Minibinder design against an Acidobacteriaceae transcriptional regulator

The target is a winged helix-turn-helix transcriptional regulator from Acidobacteriaceae, or possibly one domain of it.

Target sequence: MVPGEDNHRAEALEPDLSEAGFRQLAEFRHRIRQFLRFSEEAARSKGIEPHQHQLLLALKGLPKGTRPTVTALSQQLCIRHHSTVELVNRLVDQGAIRRRPGDHDHREVLVELTAHGETLLHRLSVLHREELRVSGPALSKSLWAVVHHSGRGSRRPA

Starting binder sequence: MDEEIRELYEELVDIAEEARRILEAAADDPDGDLMWVEFWRLWWRLTRVWSRFMREIEEARRRRRRRRRR

Predicted structure:
């Protein structure tokens, strides 16, 4: 805690300031990844592939001002545009989403959830909520540890 | 550089704080559709910020290696 250029920068800007914080962030990310594994199994239990479920979630989670283009979805899913088109095709075939042309550029494809897609997401949300109810408190405690190590809950005496 | 790493770290902490709030609210309320949507948005944000954070750290390590001799 000595104020010096190297010590100050190491504490604030170097990975080593964050070495315990790094481990807490990595543990947080690991716990989220475990939850995502559950999510993949849940999607398959409802007859859709995990990437299809993720596309439905991306649609549901878009801010109201965000246009639901294939490009926007591919960016959120971090996959290629072509792969996103394939996911859209399969979900349209299943009746979970539909396409419409864009208002300003008719070559732009906008994607919307159908009532069936909303129902499917709701069923999956119930499964996810039940899992979070069981495992969520422990996950929340690990997240709180991250916040405390960032200095927001520092143990320094006042 | 170092400012960018610090900013990304602080954003990761903000994400963790938000995740805790969402998970606690989800445990108390059966209004699950909205909570799941917010959780997905949080996961997307975490993934992007984490990837950038690790890249910046690796690049900073490379620059130190080049400037250092032996």
């Amino acid at each position: 805690m000595v104020p010096g250029e190297d010590n100050h920068r190491a504490e604030a800007l170097e990975p080593d300031l964050s070495e315990a914080g790094f481990r807490q962030l990595a543990e947080f990310r690991h716990r989220i990844r475990q939850f995502l594994r559950f999510s993949e199994e849940a999607a398959r239990s409802k007859g859709i592939e995990p990437h299809q479920h993720q596309l439905l979630l991306a649609l549901k989670g878009l801010p109201k001002g965000t246009r639901p283009t294939v490009t926007a979805l591919s960016q959120q899913l971090c996959i290629r545009h072509h792969s996103t088109v394939e996911l859209v095709n399969r979900l349209v075939d299943q009746g979970a989403i539909r396409r419409r042309p864009g208002d300003h550029d008719h070559r732009e494809v906008l994607v919307e959830l159908t009532a069936h897609g909303e129902t499917l997401l709701h069923r999956l949300s119930v499964l996810h909520r039940e899992e979070l109810r069981v495992s969520g408190p422990a996950l929340s405690k690990s997240l709180w540890a991250v916040v405390h190590h960032s200095g927001r809950g520092s143990r320094r005496p006042a | 550089m170092d400012e960018e790493i610090r900013e990304l770290y602080e954003e990761l902490v903000d994400i963790a704080e938000e995740a805790r709030r969402i998970l606690e609210a989800a445990a108390d309320d059966p209004d699950g559709d909205l909570m799941w949507v917010e959780f997905w948005r949080l996961w997307w944000r975490l993934t992007r910020v984490w990837s950038r954070f690790m890249r910046e750290i690796e690049e900073a390590r490379r620059r130190r290696r080049r400037r250092r001799r032996r």

All structures and binding effects here are computed, and confirming them would take experiments.

The first mutant changes E to Q at position 10 and I to L at position 57, and predicted binding stays about level. In binder helix 1, Q10 meets target L13. In helix 2, L57 keeps isoleucine's contact with target F22 and adds target L17, a conservative exchange against a hydrophobic patch. The starting design remains the baseline.

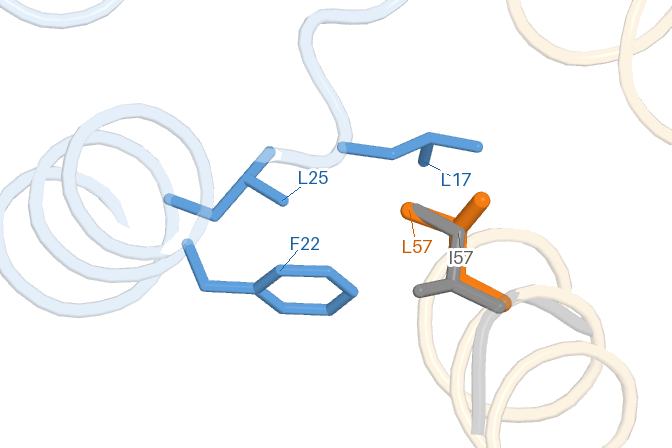
I to L at position 57 beside target L17, F22 and L25, with the old binder overlaid on the new pose, the old side chain gray, the new one orange and target residues blue. Dashes in these pictures mark polar contacts in a single prediction; the text follows the consensus of the predictions, so the two can differ.

Changing D to E at position 33 and W to Q at position 43, both in helix 2, gives a predicted gain. The longer E33 rests against target S125, which aspartate only grazes, while Q43 keeps target L36 and releases target I32. The binder also shifts, so neither replacement can take the credit alone. Both enter the baseline.

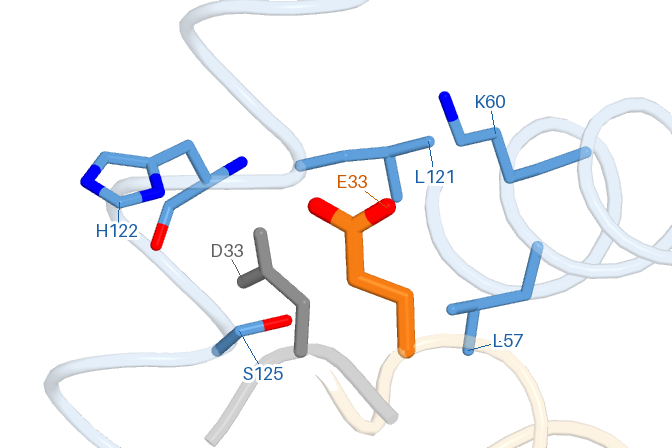
D to E at position 33, with target K60, L121, H122 and S125.

I to N at position 5 with V to Q at position 13 produces a large predicted loss. Binder N5 loses isoleucine's contact with target E14, and Q13 trades target S150 for target V147 and H148, hydrogen bonding to the V147 backbone. The binder moves, and helix 1 loses packing against target L25 and F28, which probably outweighs the new bond.

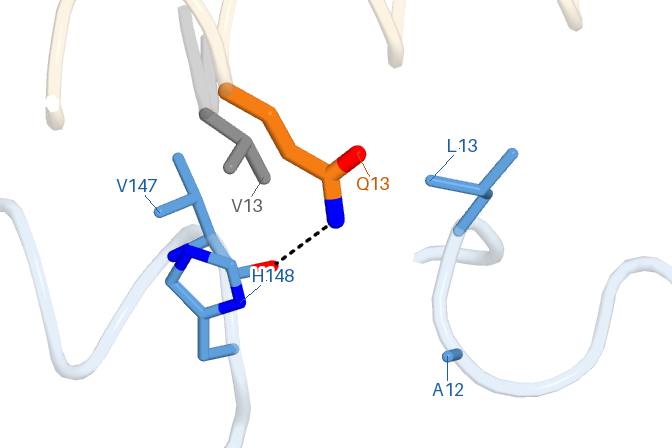
V to Q at position 13 near target V147 and H148, with the old binder overlaid on the new pose.

R to Y at position 20 makes little difference to the calculation. This helix 1 side chain keeps target L143 but exchanges target W144 for P157, apparently an even trade. The baseline keeps arginine.

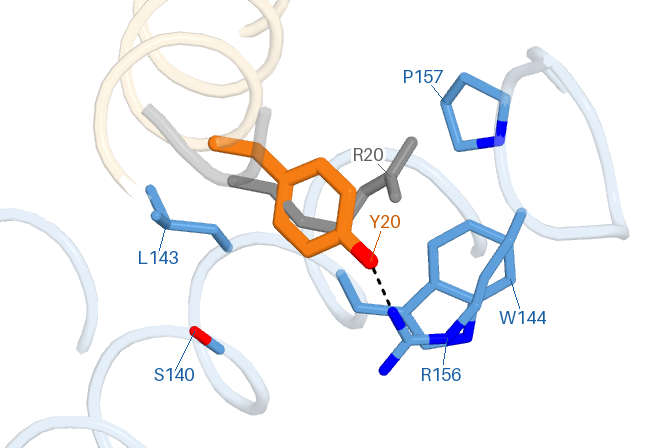
R to Y at position 20, with target L143, W144 and P157.

The next mutant pairs W to K at position 40 with R to N at position 41 and is a comparable predicted binder. Binder K40 lies against target Q54 as tryptophan does, plausibly using its long carbon chain. The shorter N41 loses arginine's hydrogen bonds to target Q76, perhaps offset by a new salt bridge from binder D31 to target R129. Neither replacement is kept.

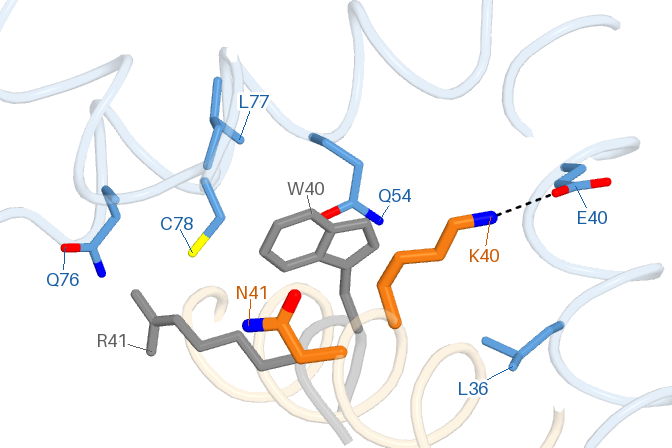
W to K at position 40 and R to N at position 41, with target L36, Q54 and Q76.

I to K at position 5 together with L to W at position 23 is strongly disfavored by the calculation. In the baseline, these helix 1 residues touch target E14 and L139, respectively. The mutant cannot be placed reliably, so its contacts are unknown. Tryptophan may be too bulky here, but its effect is not separable from the lysine's.

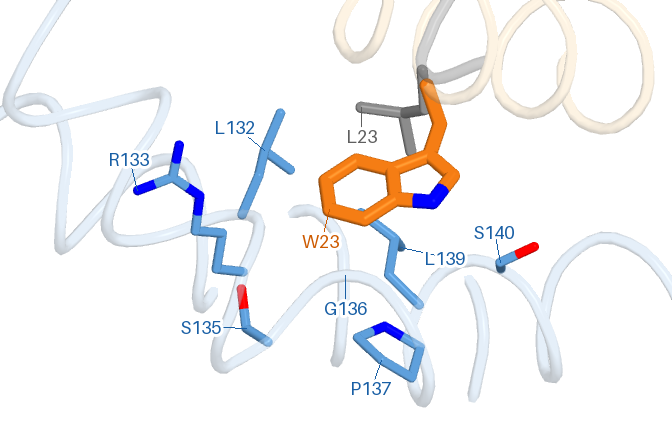
L to W at position 23, overlaid on the baseline pose near target L132, L139 and S140.

With F to P at position 53, the design is a far poorer predicted binder. Binder F53 sits against the hydrophobic target residues L17, F22 and L25, and no dependable complex emerges for the mutant. Proline removes the aromatic ring and probably also distorts helix 2, since it lacks a backbone amide hydrogen.

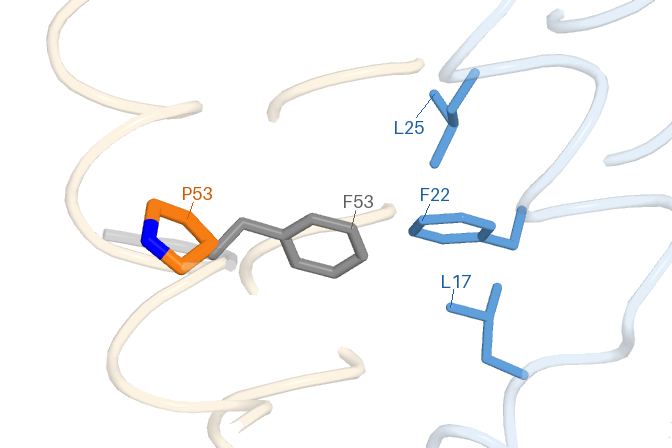
F to P at position 53, overlaid on the baseline pose beside target L17, F22 and L25.

Combining E to V at position 10 with L to F at position 12 brings a predicted loss. Binder F12 keeps target L25 and adds F28, while V10 touches target L13 but gives up glutamate's salt bridge to target R152. Glutamine at position 10 is tolerated in the first mutant, so lost charge may not be the whole explanation; valine's weak helix preference or phenylalanine's bulk could contribute.

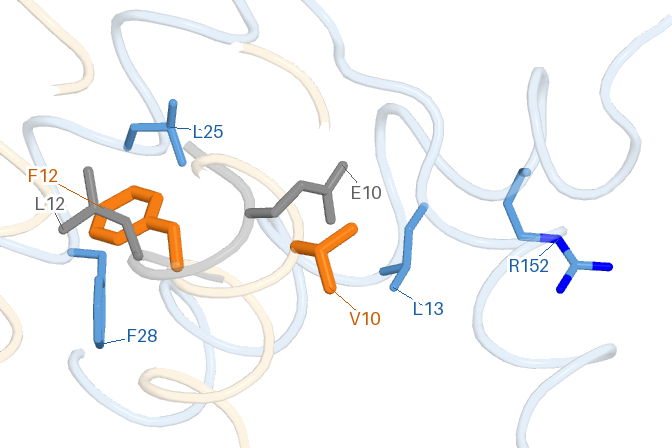
E to V at position 10 and L to F at position 12, with target L13, L25, F28 and R152.

F to K at position 53 causes a large predicted loss. The mutant has no trustworthy placement on the target. Lysine suits helices, so this result and the proline result together suggest that the patch formed by target L17, F22 and L25 needs a hydrophobic partner as well as an intact helix.

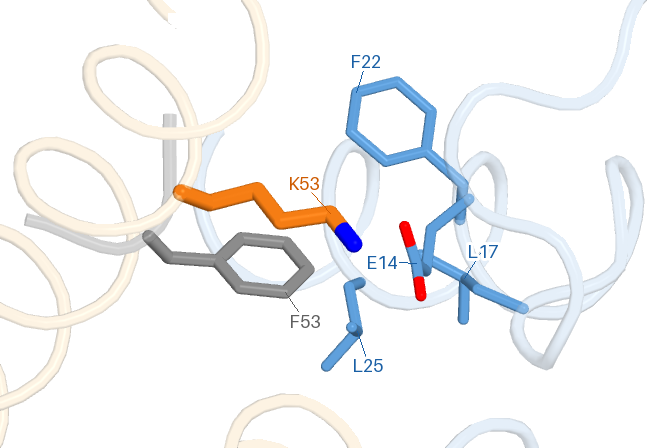
F to K at position 53, overlaid on the baseline pose beside target E14, L17, F22 and L25.

Q to F at position 43 is disfavored by the calculation. The ring keeps target L36 and adds I32, but the binder shifts, and its W36 and V37 both leave target L57. As the starting tryptophan also belongs to a poorer predicted binder, an aromatic group here may keep helix 2 from seating well.

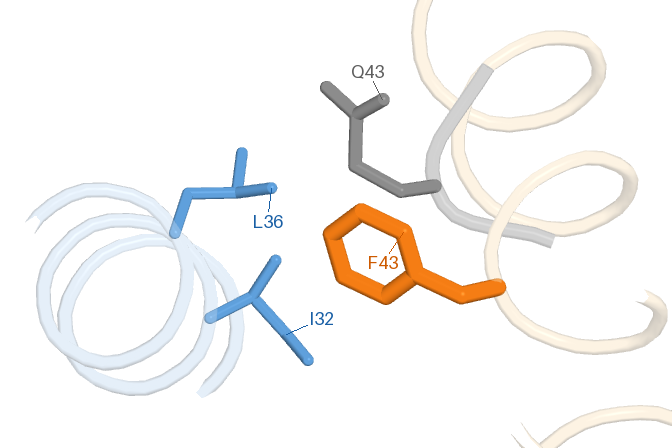
Q to F at position 43, with target I32 and L36.

V to S at position 13 plus E to L at position 17 makes a poorer predicted binder. Position 13 moves from target S150 to V147, and position 17 from target V147 to W144. As in the mutant carrying Q13, helix 1 loses contacts with target L25 and F28. A polar residue at 13 may be the common cause, though neither mutant tests it alone.

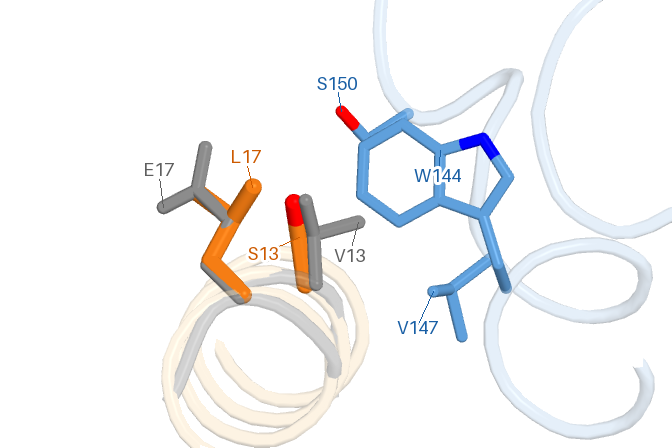
V to S at position 13 and E to L at position 17 near target W144, V147 and S150, with the old binder overlaid on the new pose.

A to G at position 19 is favored by the calculation and joins the baseline. Alanine in helix 1 rests on target L143, whereas glycine hardly reaches it, and binder R41 loses its hydrogen bond to the backbone of target Q76. The contacts do not explain this gain, and glycine usually destabilizes helices.

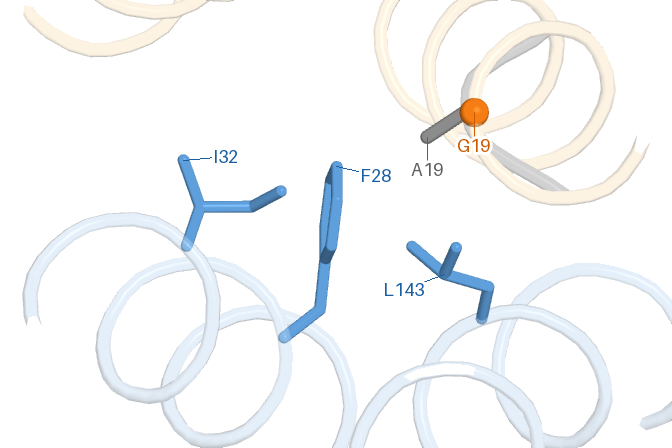
A to G at position 19, with target F28, I32 and L143.

For W to I at position 40, the result is a predicted loss. Tryptophan extends from helix 2 to target Q54, while isoleucine only brushes target L57. Lysine also reaches Q54 and is tolerated in its double mutant, so length may matter more than aromaticity here.

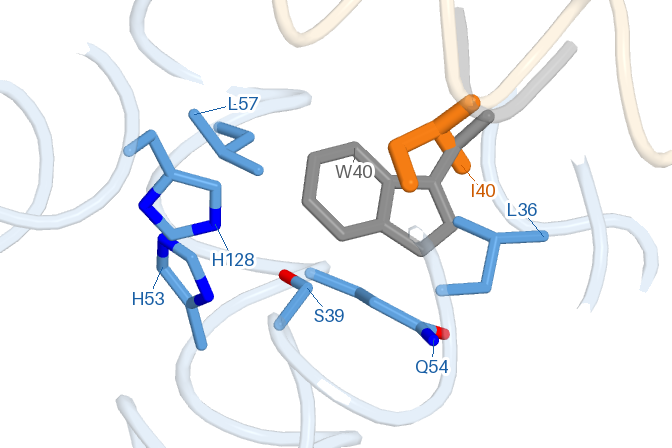
W to I at position 40, with target L36, S39, Q54 and L57.

L to K at position 23 yields a much poorer predicted binder. Leucine nestles against target L132, L139 and S140. Lysine touches target G136 and hydrogen bonds to S140 but leaves both leucines, and the polar bond seems a poor substitute for that hydrophobic packing.

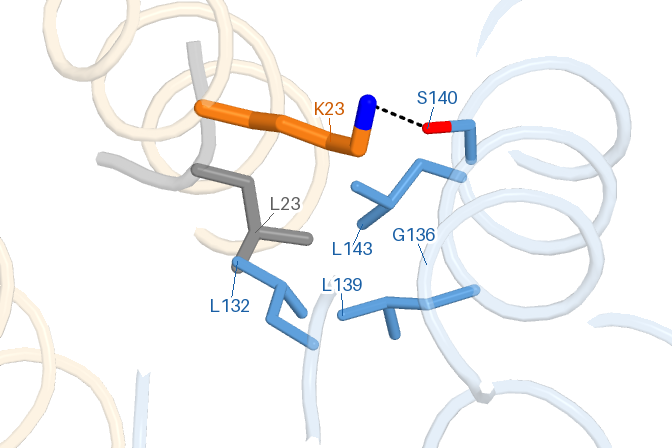
L to K at position 23, with target L132, G136, L139 and S140.

E to V at position 17 leaves predicted binding essentially unchanged. Valine settles against target V147, which glutamate only skims, but the added nonpolar contact brings no clear benefit, and glutamate stays.

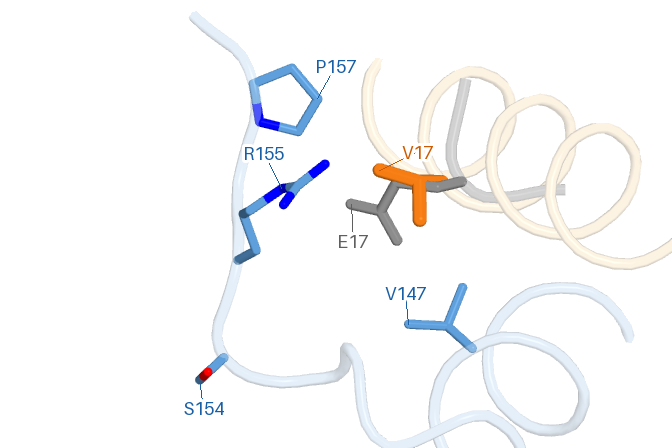
E to V at position 17, with target V147, S154, R155 and P157.

A to K at position 60 is neither favored nor disfavored by the calculation, and is not kept. Late in helix 2, lysine forms a salt bridge with target E14, which alanine scarcely reaches. Ion pairs exposed to water often add little, which may apply at this target loop.

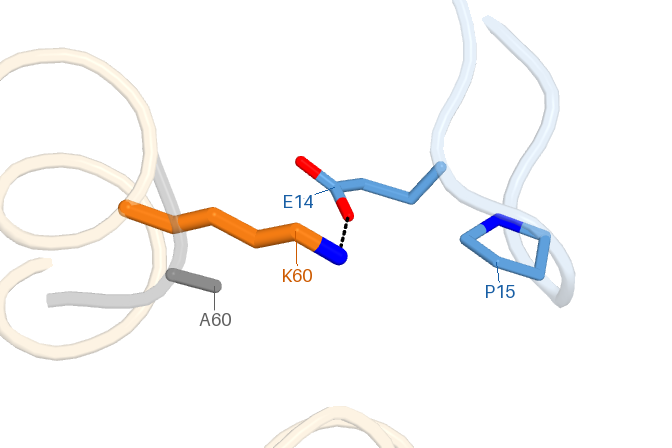
A to K at position 60, with target E14 and P15.

R to L at position 20 gives a predicted gain and is carried forward. Leucine retains target L143 and W144 and adds S140, while binder A26 and D29 gain backbone hydrogen bonds to target R129. A compact nonpolar side chain appears to suit this largely hydrophobic surface better than charged arginine or the larger tyrosine, which loses W144.

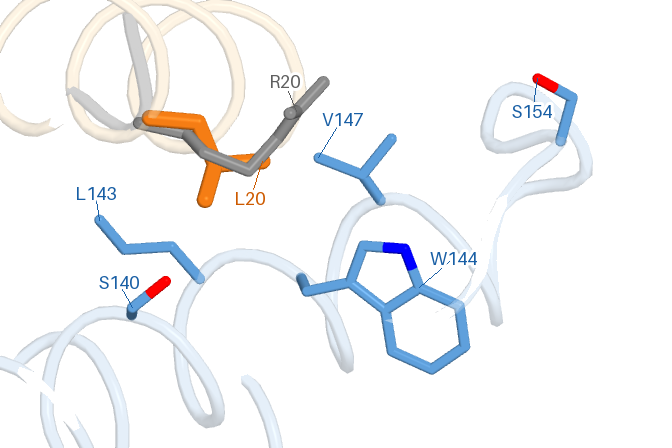
R to L at position 20, with target S140, L143 and W144.

A mutant with D to N at position 31 and V to L at position 37 is a better predicted binder and becomes the baseline. In the binder's loop, residue 31 makes only marginal contact with target R129 either way. In helix 2, L37 keeps target L57 and extends to A58. Leucine's reach and helix preference offer a plausible reason, but the replacements are not tested separately.

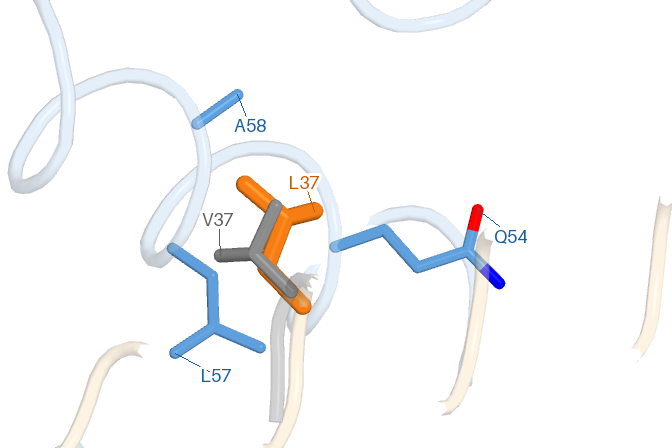
V to L at position 37, with target Q54, L57 and A58.

D to S at position 14 has no appreciable predicted effect and is not adopted. Aspartate in helix 1 forms a salt bridge with target R152, whereas serine makes no lasting target contact, suggesting that this bridge is dispensable.

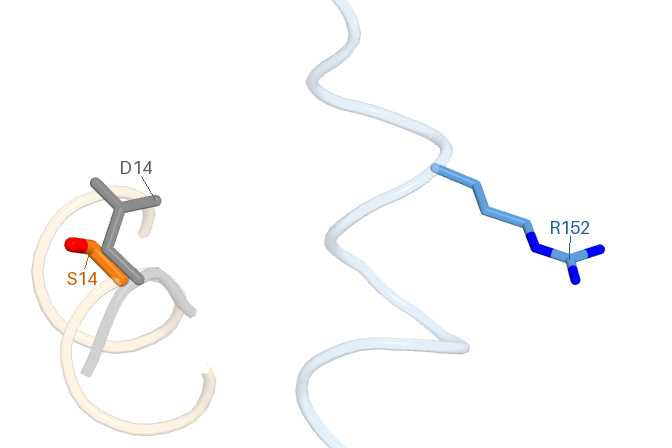
D to S at position 14, with target R152.

The best design overall is a far better predicted binder than the start. It carries A to G at position 19, R to L at position 20, D to N at position 31, D to E at position 33, V to L at position 37 and W to Q at position 43.

Final binder sequence: MDEEIRELYEELVDIAEEGLRILEAAADDPNGELMWLEFWRLQWRLTRVWSRFMREIEEARRRRRRRRRR

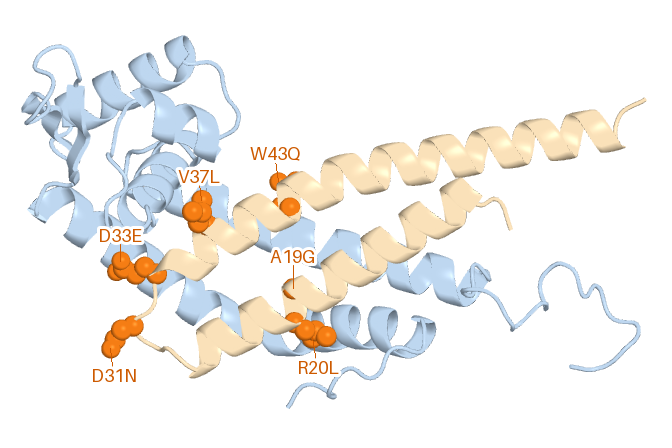
The final complex, with the target pale blue, the binder pale orange and side chains that differ from the start shown as orange spheres.

Against this target, the predictions favor well-fitted hydrophobic side chains on both binder helices. The clearest cases are binder F53 against target L17, F22 and L25, binder L23 against target L132 and L139, and binder L20 against target L143 and W144. Keeping binder Y9, L12 and A16 on the patch around target L25 and F28 also appears important. Binder W36 and W50 make broad modelled contacts, though neither is tested by replacement.

The calculation also favors glycine at position 19, for unclear reasons, and a side chain at 40 long enough to reach target Q54. It prefers glutamine to phenylalanine at 43, while binder N31, E33 and L37 have support only from paired replacements. It argues against lysine at 23 or 53, proline at 53 and, less certainly, tryptophan at 23 or polar residues at 13. Adding a salt bridge at position 60 or removing one at 14 changes little, so the predictions put preserving the hydrophobic fit first.